Q: The target is argininosuccinate lyase 2 (argH2) from Mesorhizobium japonicum: ATELQRHSIPIPETWLATSIRDVENILAHGTLPVVVKPVSGSGSSGVRLCDSAAAAIAGFNSAKSVLQDQVDLPSPDILIQQYVEGKEYSAEIIAYDGKLHCLGILAKHKGPPPCFVEVGHDFPAPLLEPSLQELASFASGAVSALGLEFGPAHVEFVITESGPVIIEVNPRLAGGMIPVMLSHALGTSILDMVIRLYA

The starting antibody Fv, numbered sequentially along each chain, is: VH: QITLKESGPTLVKPTQTLTLTCTVSGFSLGSQGMHWIRQPPGKALEWLGVIYSGGSTGYNAAFMSRLTITKDNSKNQVVLTMNNMDPVDTATYYCARKQWLVGYFDYWGQGTLVTVSS VL: DIQMTQSPSSLSASVGDRVTITCKASQDIRNYVAWYQQKPGKAPKLLIYDASRLETGVPDRFSGSGYGTDFTFTISSLQPEDIATYFCQQYYNLPNTFGQGTKLEIK

Modelled complex:
């Protein structure tokens, strides 16, 4: 977050909560609505839009339940994040030889609030080519600011009326069917590309 | 308040390199791309190129062999460099920005006239 | 590159007249057209986007229409402050390209 802000890259305010008291302290700053989600998870599992303190506490407990189902998590941290309204996209980026390559921009489709269950993705996003280049540059800039020198990155972001906002940058391949969709659309195996990168 | 301002020389000799700076305020170059557009006297506007928020560039093919756009986010500056200037490159040069995901320009600098002559 | 051919190149009209300017694209660009006003010595000002949508703060005497290749810009009742050069822009692809402009004068 700090490194992104040093490069003037917008991010929503984000807090880490380990207890209900943490949730109460964060909300004392009057930062509603918020999204409550587990630190790790797949798709929209445990993600909840909360417009009240009671909803946020319920969302915390729900997200914590999702993390407790994961065997390898030593501490079930929950993210509380300022809600950012807008169209959501993701970018699949490979860093290699000091260069960043955006393999594609996907539009995300989510179910209705408060849970935002992921229901699908479009590749390529239904945008004109100059807009795709604009998004790819924004996502690549965020990866560069975080110092990823080598390997895949999955970037999630939202386009608001006032501009783009980074939601997540994950130094790994996207989950779900995204690598398969990209491999079919691009005519080459994304997993093979990544394996050869590390070979 | 959003502002864009072009600065640099107003007279350049043929074959010399033009360097223009666009200084911005009221927004972040980390979240907004910047475009360069020129207008020869009495003629249509010509799009020259863009530097996107992440630093990648796109250039008009007619100019790309001699055009470079760079930026420094911390100084709020975008720089246009155009090599091998010719009298036909005499124009008013603008920097401009647009809203995200659209291709039209909602903010323009005041423009700077650059004359290329012996 | 997509060419935008604008007509007429100049136009003289009286206050209160209806003024019409056209742009023709060299290929189908759907509704990705903007119209600008440029006064002497000034940067362009956006009036219309998406072929027909009015920018915030622009008087409703300005309007636009069209889809595909043929686009029209209209001032329904010309005012003295509307003296300027008007031009279209396509933003379907890069490089963005502009019409040659129409210089509007009052009789």
């Amino acid at each position: 977050a700090t490194e992104l802000q040093r490069h003037s890259i917008p991010i929503p305010e984000t807090w880490l909560a380990t207890s209900i008291r943490d949730v109460e302290n964060i909300l004392a700053h009057g930062t509603l609505p918020v999204v409550v989600k587990p630190v790790s998870g797949s798709g929209s599992s445990g993600v909840r839009l909360c417009d009240s303190a009671a909803a946020a506490i319920a969302g915390f407990n729900s997200a914590k339940s999702v993390l407790q189902d994961q065997v390898d998590l030593p501490s079930p941290d929950i993210l509380i994040q300022q809600y950012v309204e807008g169209k959501e996209y993701s970018a699949e980026i490979i860093a290699y030889d000091g260069k960043l390559h955006c393999l594609g921009i996907l539009a995300k489709h989510k179910g209705p609030p408060p849970c935002f269950v992921e229901v699908g993705h479009d590749f390529p996003a239904p945008l004109l080519e100059p807009s795709l280049q604009e998004l790819a540059s924004f996502a690549s800039g965020a990866v560069s600011a975080l110092g990823l020198e080598f390997g895949p990155a999955h970037v999630e972001f939202v386009i608001t009326e006032s501009g783009p906002v980074i939601i997540e940058v994950n130094p790994r391949l996207a989950g779900g069917m995204i690598p398969v969709m990209l491999s079919h659309a691009l005519g080459t195996s994304i997993l093979d590309m990544v394996i050869r990168l590390y070979a | 308040q959003i502002t864009l301002k072009e600065s640099g020389p107003t007279l350049v000799k043929p074959t010399q390199t033009l360097t223009l700076t666009c200084t911005v305020s009221g927004f972040s170059l980390g979240s907004q791309g910047m475009h360069w557009i020129r207008q020869p006297p009495g003629k249509a506007l010509e799009w020259l190129g863009v530097i996107y928020s992440g630093g990648s560039t796109g250039y008009n093919a007619a100019f790309m062999s001699r055009l470079t756009i760079t930026k420094d986010n911390s100084k709020n500056q975008v720089v246009l460099t155009m090599n091998n200037m010719d009298p036909v490159d005499t124009a008013t040069y603008y920097c401009a920005r647009k809203q995200w995901l659209v291709g039209y320009f909602d903010y323009w600098g005041q423009g700077t006239l650059v004359t290329v002559s012996s | 590159d997509i060419q935008m051919t604008q007509s007429p190149s100049s136009l003289s009209a009286s206050v209160g007249d209806r003024v019409t300017i056209t742009c023709k694209a060299s290929q189908d660009i759907r509704n990705y057209v903007a119209w600008y006003q440029q006064k002497p010595g000034k940067a362009p000002k956006l009036l219309i986007y998406d072929a027909s949508r009015l920018e915030t703060g622009v008087p409703d005497r300005f309007s636009g229409s069209g889809y595909g290749t043929d686009f029209t810009f209209t001032i329904s009742s010309l005012q003295p402050e509307d003296i300027a050069t008007y031009f279209c822009q396509q933003y379907y692809n890069l490089p963005n390209t502009f019409g040659q402009g129409t210089k509007l004068e009052i009789k």

A: Every structure and binding outcome here is a computed prediction, not a measurement.

Q: What does VH Tyr52Phe do?

A: Tyr52, in CDR-H2, lies against target Gln133, Glu134 and Ser137 and hydrogen-bonds to Gln133. Predicted binding is about the same, so the starting design remains the current lead. Phenylalanine gives up the hydrogen bond but covers the same stretch of helix, which suggests that the hydroxyl adds little.

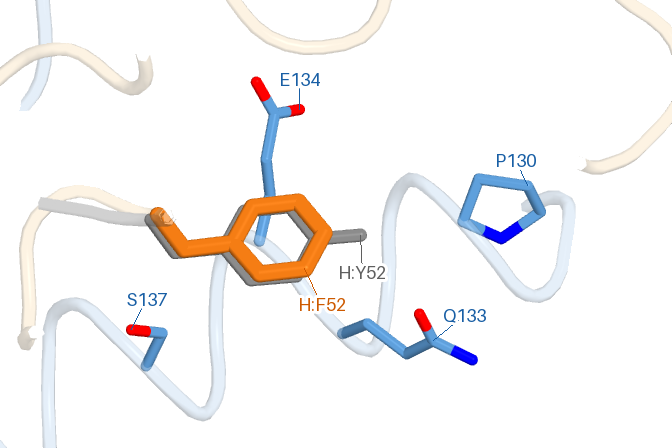
VH Tyr52Phe, with the old side chain in gray, the new one in orange, and target Pro130, Gln133, Glu134 and Ser137 in blue. Only one of the repeated predictions is pictured each time, with dashes for its possible hydrogen bonds; the text follows the consensus of the predictions, so the two can differ.

Q: What about VH Ser31Lys?

A: Ser31, in CDR-H1, touches Pro10 in a target loop. The mutation brings a large predicted loss and is set aside. The variant cannot be placed reliably on the target, so its contacts are unknown. A long, charged side chain may be hard to fit where serine sits.

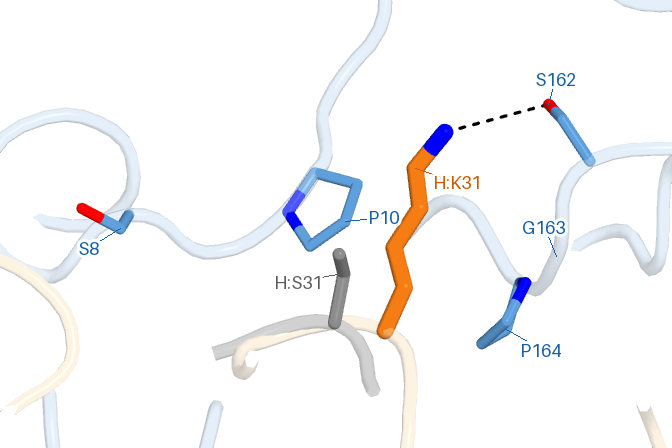
VH Ser31Lys, with target Ser8, Pro10, Ser162, Gly163 and Pro164.

Q: How does VH Tyr52Met fare?

A: This replaces the ring lying along target Gln133, Glu134 and Ser137. It is expected to hurt, and tyrosine stays. No trustworthy bound structure emerges. Since phenylalanine manages without the hydroxyl, the likelier problem is that flexible, unbranched methionine offers the helix a less defined shape.

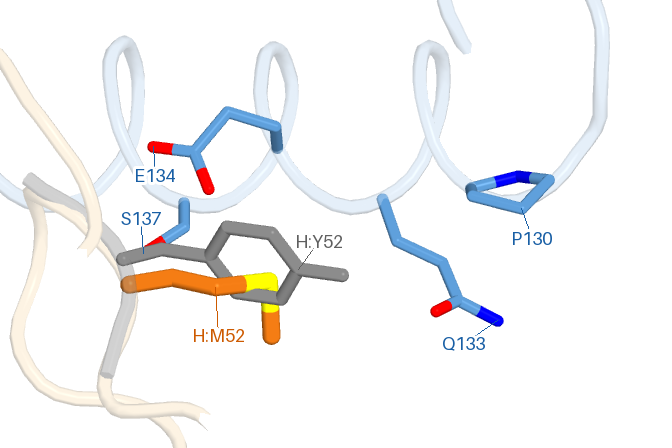
VH Tyr52Met, with target Pro130, Gln133, Glu134 and Ser137.

Q: And VH Tyr52Trp?

A: The same tyrosine goes, along with its hydrogen bond to target Gln133. The result is a slight predicted gain, making this variant the current lead. Tryptophan meets the same target residues, Gln133, Glu134 and Ser137, and its broader ring may cover them a little better.

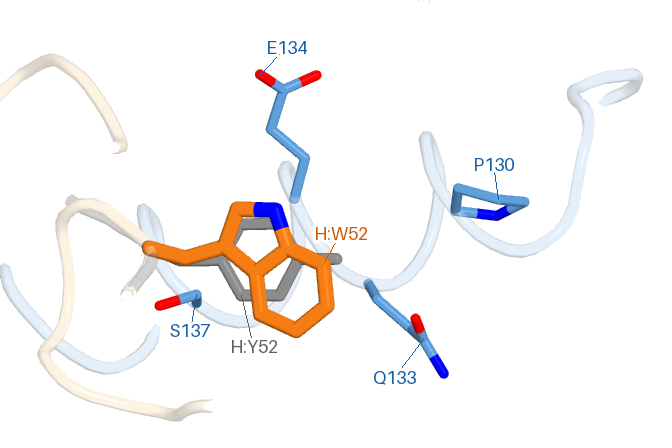
VH Tyr52Trp beside target Pro130, Gln133, Glu134 and Ser137.

Q: What happens with VH Lys98Asn?

A: Lys98, in CDR-H3, forms a salt bridge with target Glu134. The mutation is predicted to diminish binding sharply, so lysine is kept. The modelled complex is too uncertain to read, but asparagine is short and neutral, and losing the charge pair is a plausible cause.

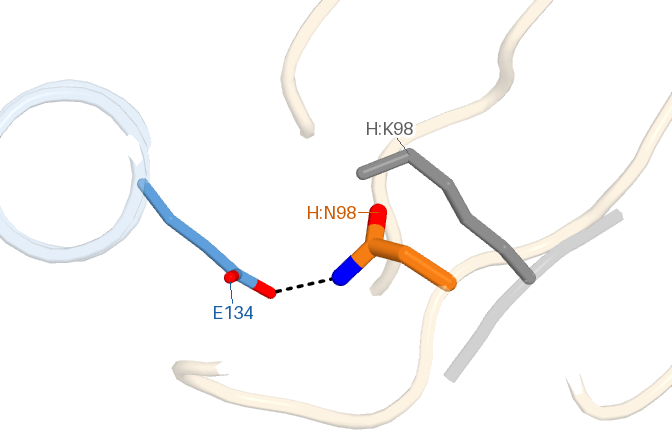
VH Lys98Asn, with target Glu134.

Q: On the other chain, what does VL Leu94Ala do?

A: Leu94, in CDR-L3, rests on target Pro130 near the start of the helix. This variant is expected to be a far weaker binder than the current lead and is dropped. Its position on the target is uncertain. Alanine's methyl group is probably too small to replace leucine's nonpolar contact with the proline ring.

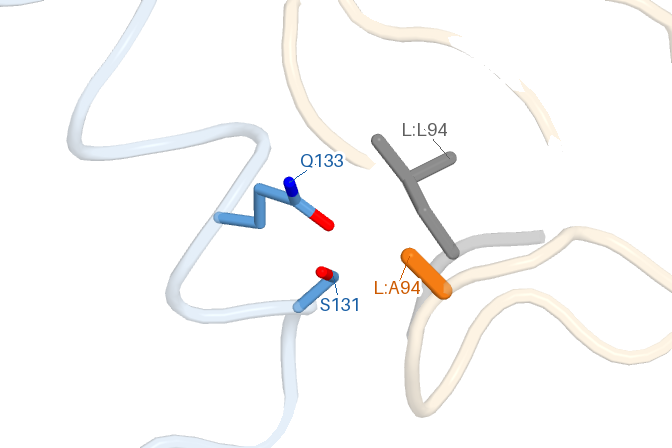
VL Leu94Ala, with the old binder overlaid on the new pose, near target Ser131 and Gln133.

Q: What comes of VH Gln32His?

A: Gln32, in CDR-H1, only grazes target Ser162. Predicted binding hardly moves, and the current lead stands. Histidine brushes the target loop at Ser162, Gly163 and Pro164, perhaps too lightly to matter. Elsewhere, VH Ser28 settles against target Ser8, while VH Trp100 loses touch with target Gly163.

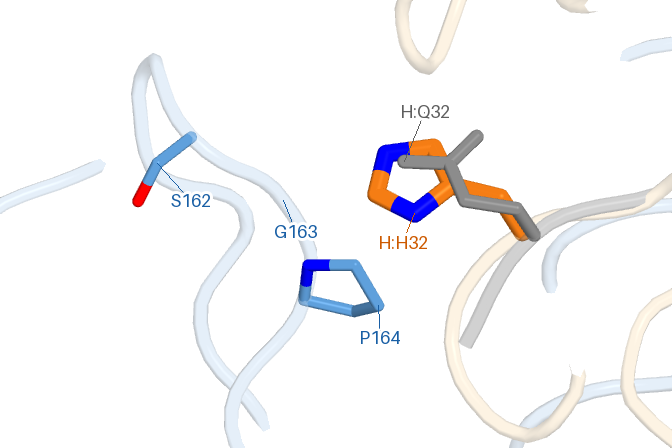
VH Gln32His beside target Ser162, Gly163 and Pro164.

Q: And VH Gln32Trp?

A: The starting point is again glutamine's faint contact with target Ser162. This mutation is predicted to boost binding and joins VH Trp52 in the current lead. The new ring lies against target Gly163, a contact that VH Trp100 gives up. Glycine leaves its backbone exposed, which may suit a broad, flat side chain.

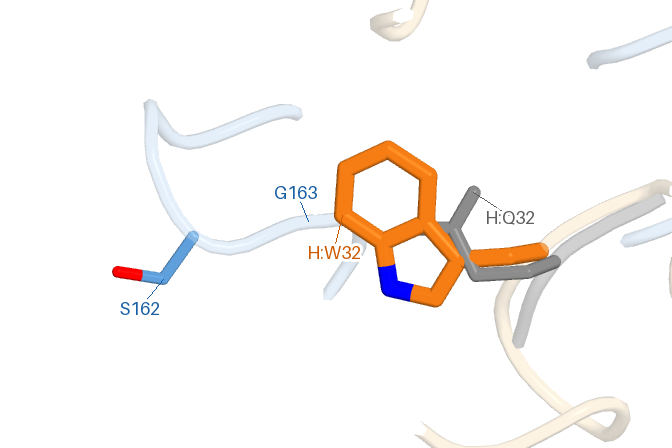
VH Gln32Trp beside target Ser162 and Gly163.

Q: How about VL Tyr92Phe/Asn96Phe?

A: Both are in CDR-L3, where Tyr92 touches target Leu128 and Asn96 has no consistent target partner. The pair is predicted to be roughly neutral and is not carried forward. Phe92 keeps the Leu128 contact, and Phe96 reaches target Pro130. Hydrogen bonds also appear between VH Trp52 and target Gln133, and between the VH Leu101 backbone and target Ser131. The contacts do not explain why these additions bring no benefit.

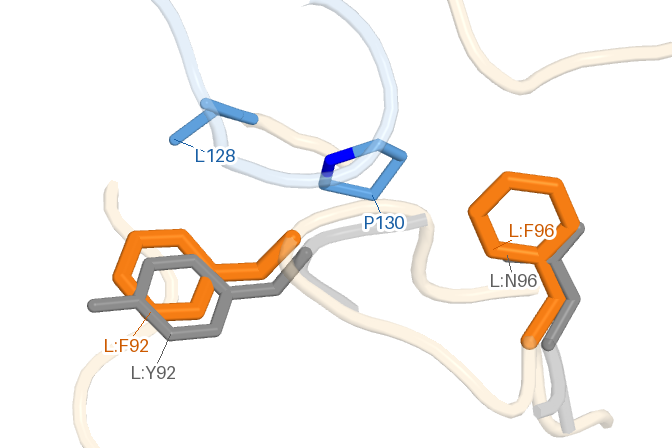
VL Tyr92Phe/Asn96Phe, with target Leu128 and Pro130.

Q: What if VH Trp32His is combined with VL Asn96Phe?

A: In the current lead, VH Trp32 covers target Gly163, and VL Asn96 makes no lasting contact. Expected binding stays about level, so neither mutation is kept. His32 only skims target Ser162 and Gly163, while Phe96 meets target Pro130 and the VH Leu101 backbone again bonds to target Ser131. A loss at one site may offset a gain at the other, but this variant cannot separate them.

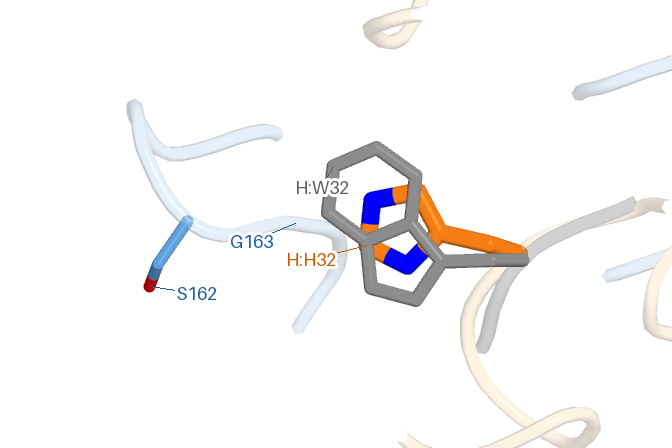
VH Trp32His beside target Ser162 and Gly163.

Q: What is the outcome for VH Ser53Leu/Gln99Arg?

A: Ser53, in CDR-H2, sits just within reach of target Ser137 and Phe138, and Gln99, in CDR-H3, grazes target Glu134. The pair is expected to hurt badly, leaving the current lead in place. There is no dependable bound arrangement to inspect. Both replacements are larger and might crowd the helix, though neither can be blamed individually.

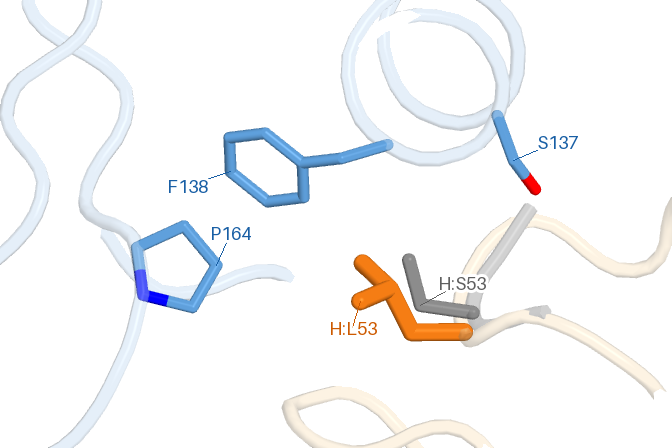
VH Ser53Leu, with target Ser137, Phe138 and Pro164.

Q: And VH Gly58Tyr together with VL Asn96Tyr?

A: Neither Gly58, in CDR-H2, nor Asn96 engages the target steadily. This variant is expected to be a stronger binder and becomes the current lead. VH Tyr58 leans on target Gln133, and VL Tyr96 on target Pro130. The hydrogen bonds from VH Trp52 to target Gln133 and from the VH Leu101 backbone to target Ser131 also form.

The two rings plausibly extend the covered surface of the helix, but neither is tested alone. The Pro130 contact and both hydrogen bonds also occur in the neutral VL Tyr92Phe/Asn96Phe variant, so they may not be the whole explanation.

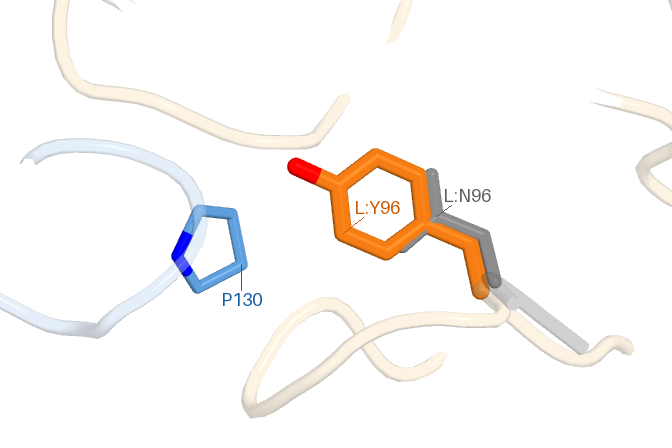
VL Asn96Tyr beside target Pro130.

Q: What does VH Trp52Leu do?

A: Trp52 now hydrogen-bonds to target Gln133 and lies across Gln133, Glu134 and Ser137. Little change in binding is predicted, so tryptophan stays. Leucine touches the same residues without the hydrogen bond, suggesting that a branched nonpolar side chain can stand in for a ring in this background.

Other shifts may balance out. VH Ser31 gains contact with target Pro10 and VH Gln99 bonds to the backbone of target Glu161, while VH Trp32 loses contact with target Ser162 and VH Ser56 loses its hydrogen bond to target Ser137.

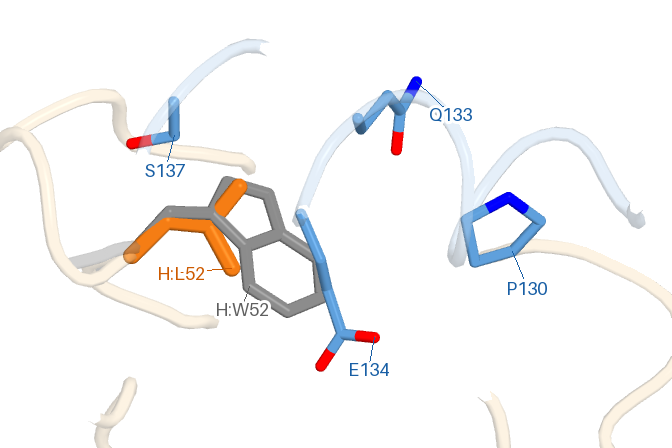
VH Trp52Leu beside target Pro130, Gln133, Glu134 and Ser137.

Q: How does VH Gly54Tyr fare?

A: Gly54, in CDR-H2, hydrogen-bonds through its backbone to target Ser137. The variant is predicted to bind about as well as the current lead and is not adopted. Tyrosine keeps that bond, touches target Leu100, Ser137, Ser140, Gly141 and Ser144, and hydrogen-bonds to Ser144. VH Ser53 gains hydrogen bonds to target Ser137 and Phe138, but VH Ser56 loses its own to Ser137. The cost of rearranging the loop or burying polar groups may cancel the wider contact.

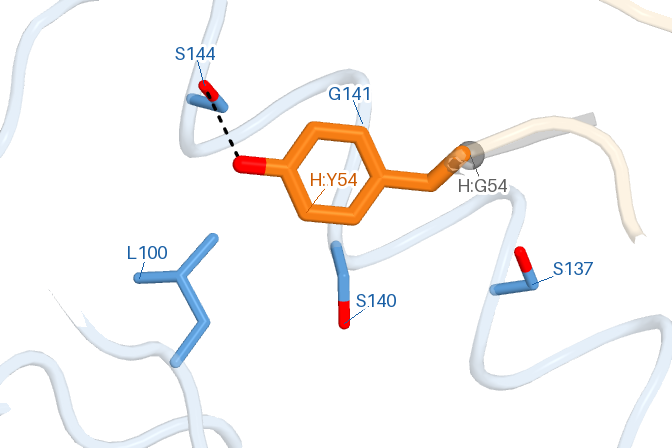
VH Gly54Tyr, with target Leu100, Ser137, Ser140, Gly141 and Ser144.

Q: Which variant ranks highest overall?

A: The one carrying VH Gln32Trp/Tyr52Trp/Gly58Tyr and VL Asn96Tyr. It is expected to be a far stronger binder than the start, and its interface is predicted with moderate confidence.

Its sequence is: VH: QITLKESGPTLVKPTQTLTLTCTVSGFSLGSWGMHWIRQPPGKALEWLGVIWSGGSTYYNAAFMSRLTITKDNSKNQVVLTMNNMDPVDTATYYCARKQWLVGYFDYWGQGTLVTVSS VL: DIQMTQSPSSLSASVGDRVTITCKASQDIRNYVAWYQQKPGKAPKLLIYDASRLETGVPDRFSGSGYGTDFTFTISSLQPEDIATYFCQQYYNLPYTFGQGTKLEIK

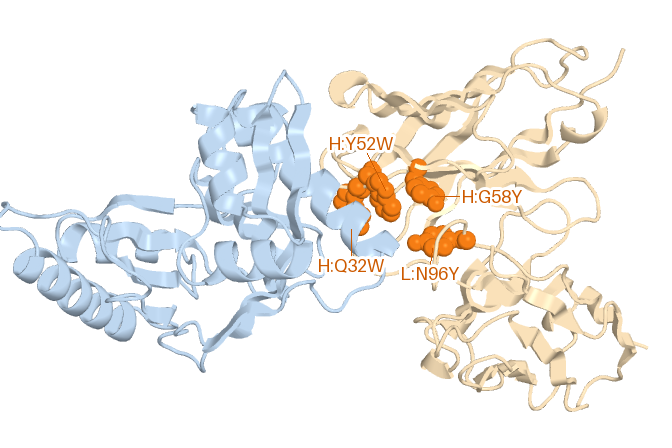
The whole final complex, with the target in pale blue, the binder in pale orange, and side chains that differ from the start as orange spheres.

Q: What does this target want from a binder?

A: The predictions favor a grip on the target helix around Pro130 to Phe138. The clearest preferences are a positive charge at VH Lys98, facing target Glu134, and a sizeable nonpolar side chain at VL Leu94, on target Pro130. VH Trp100 and Leu101 cover a hydrophobic patch that includes target Leu135, Phe138 and Ile159, although no variant tests them.

Around that core, they favor tryptophan at VH 32 against target Gly163, and tyrosines at VH 58 and VL 96, supported only as a pair. VH 52 accepts an aromatic ring or, in the later background, leucine.

They disfavor lysine at VH 31, methionine at VH 52, asparagine at VH 98, alanine at VL 94 and the combination VH Ser53Leu/Gln99Arg. Extra contact alone, as with VH Gly54Tyr, does not ensure a predicted gain.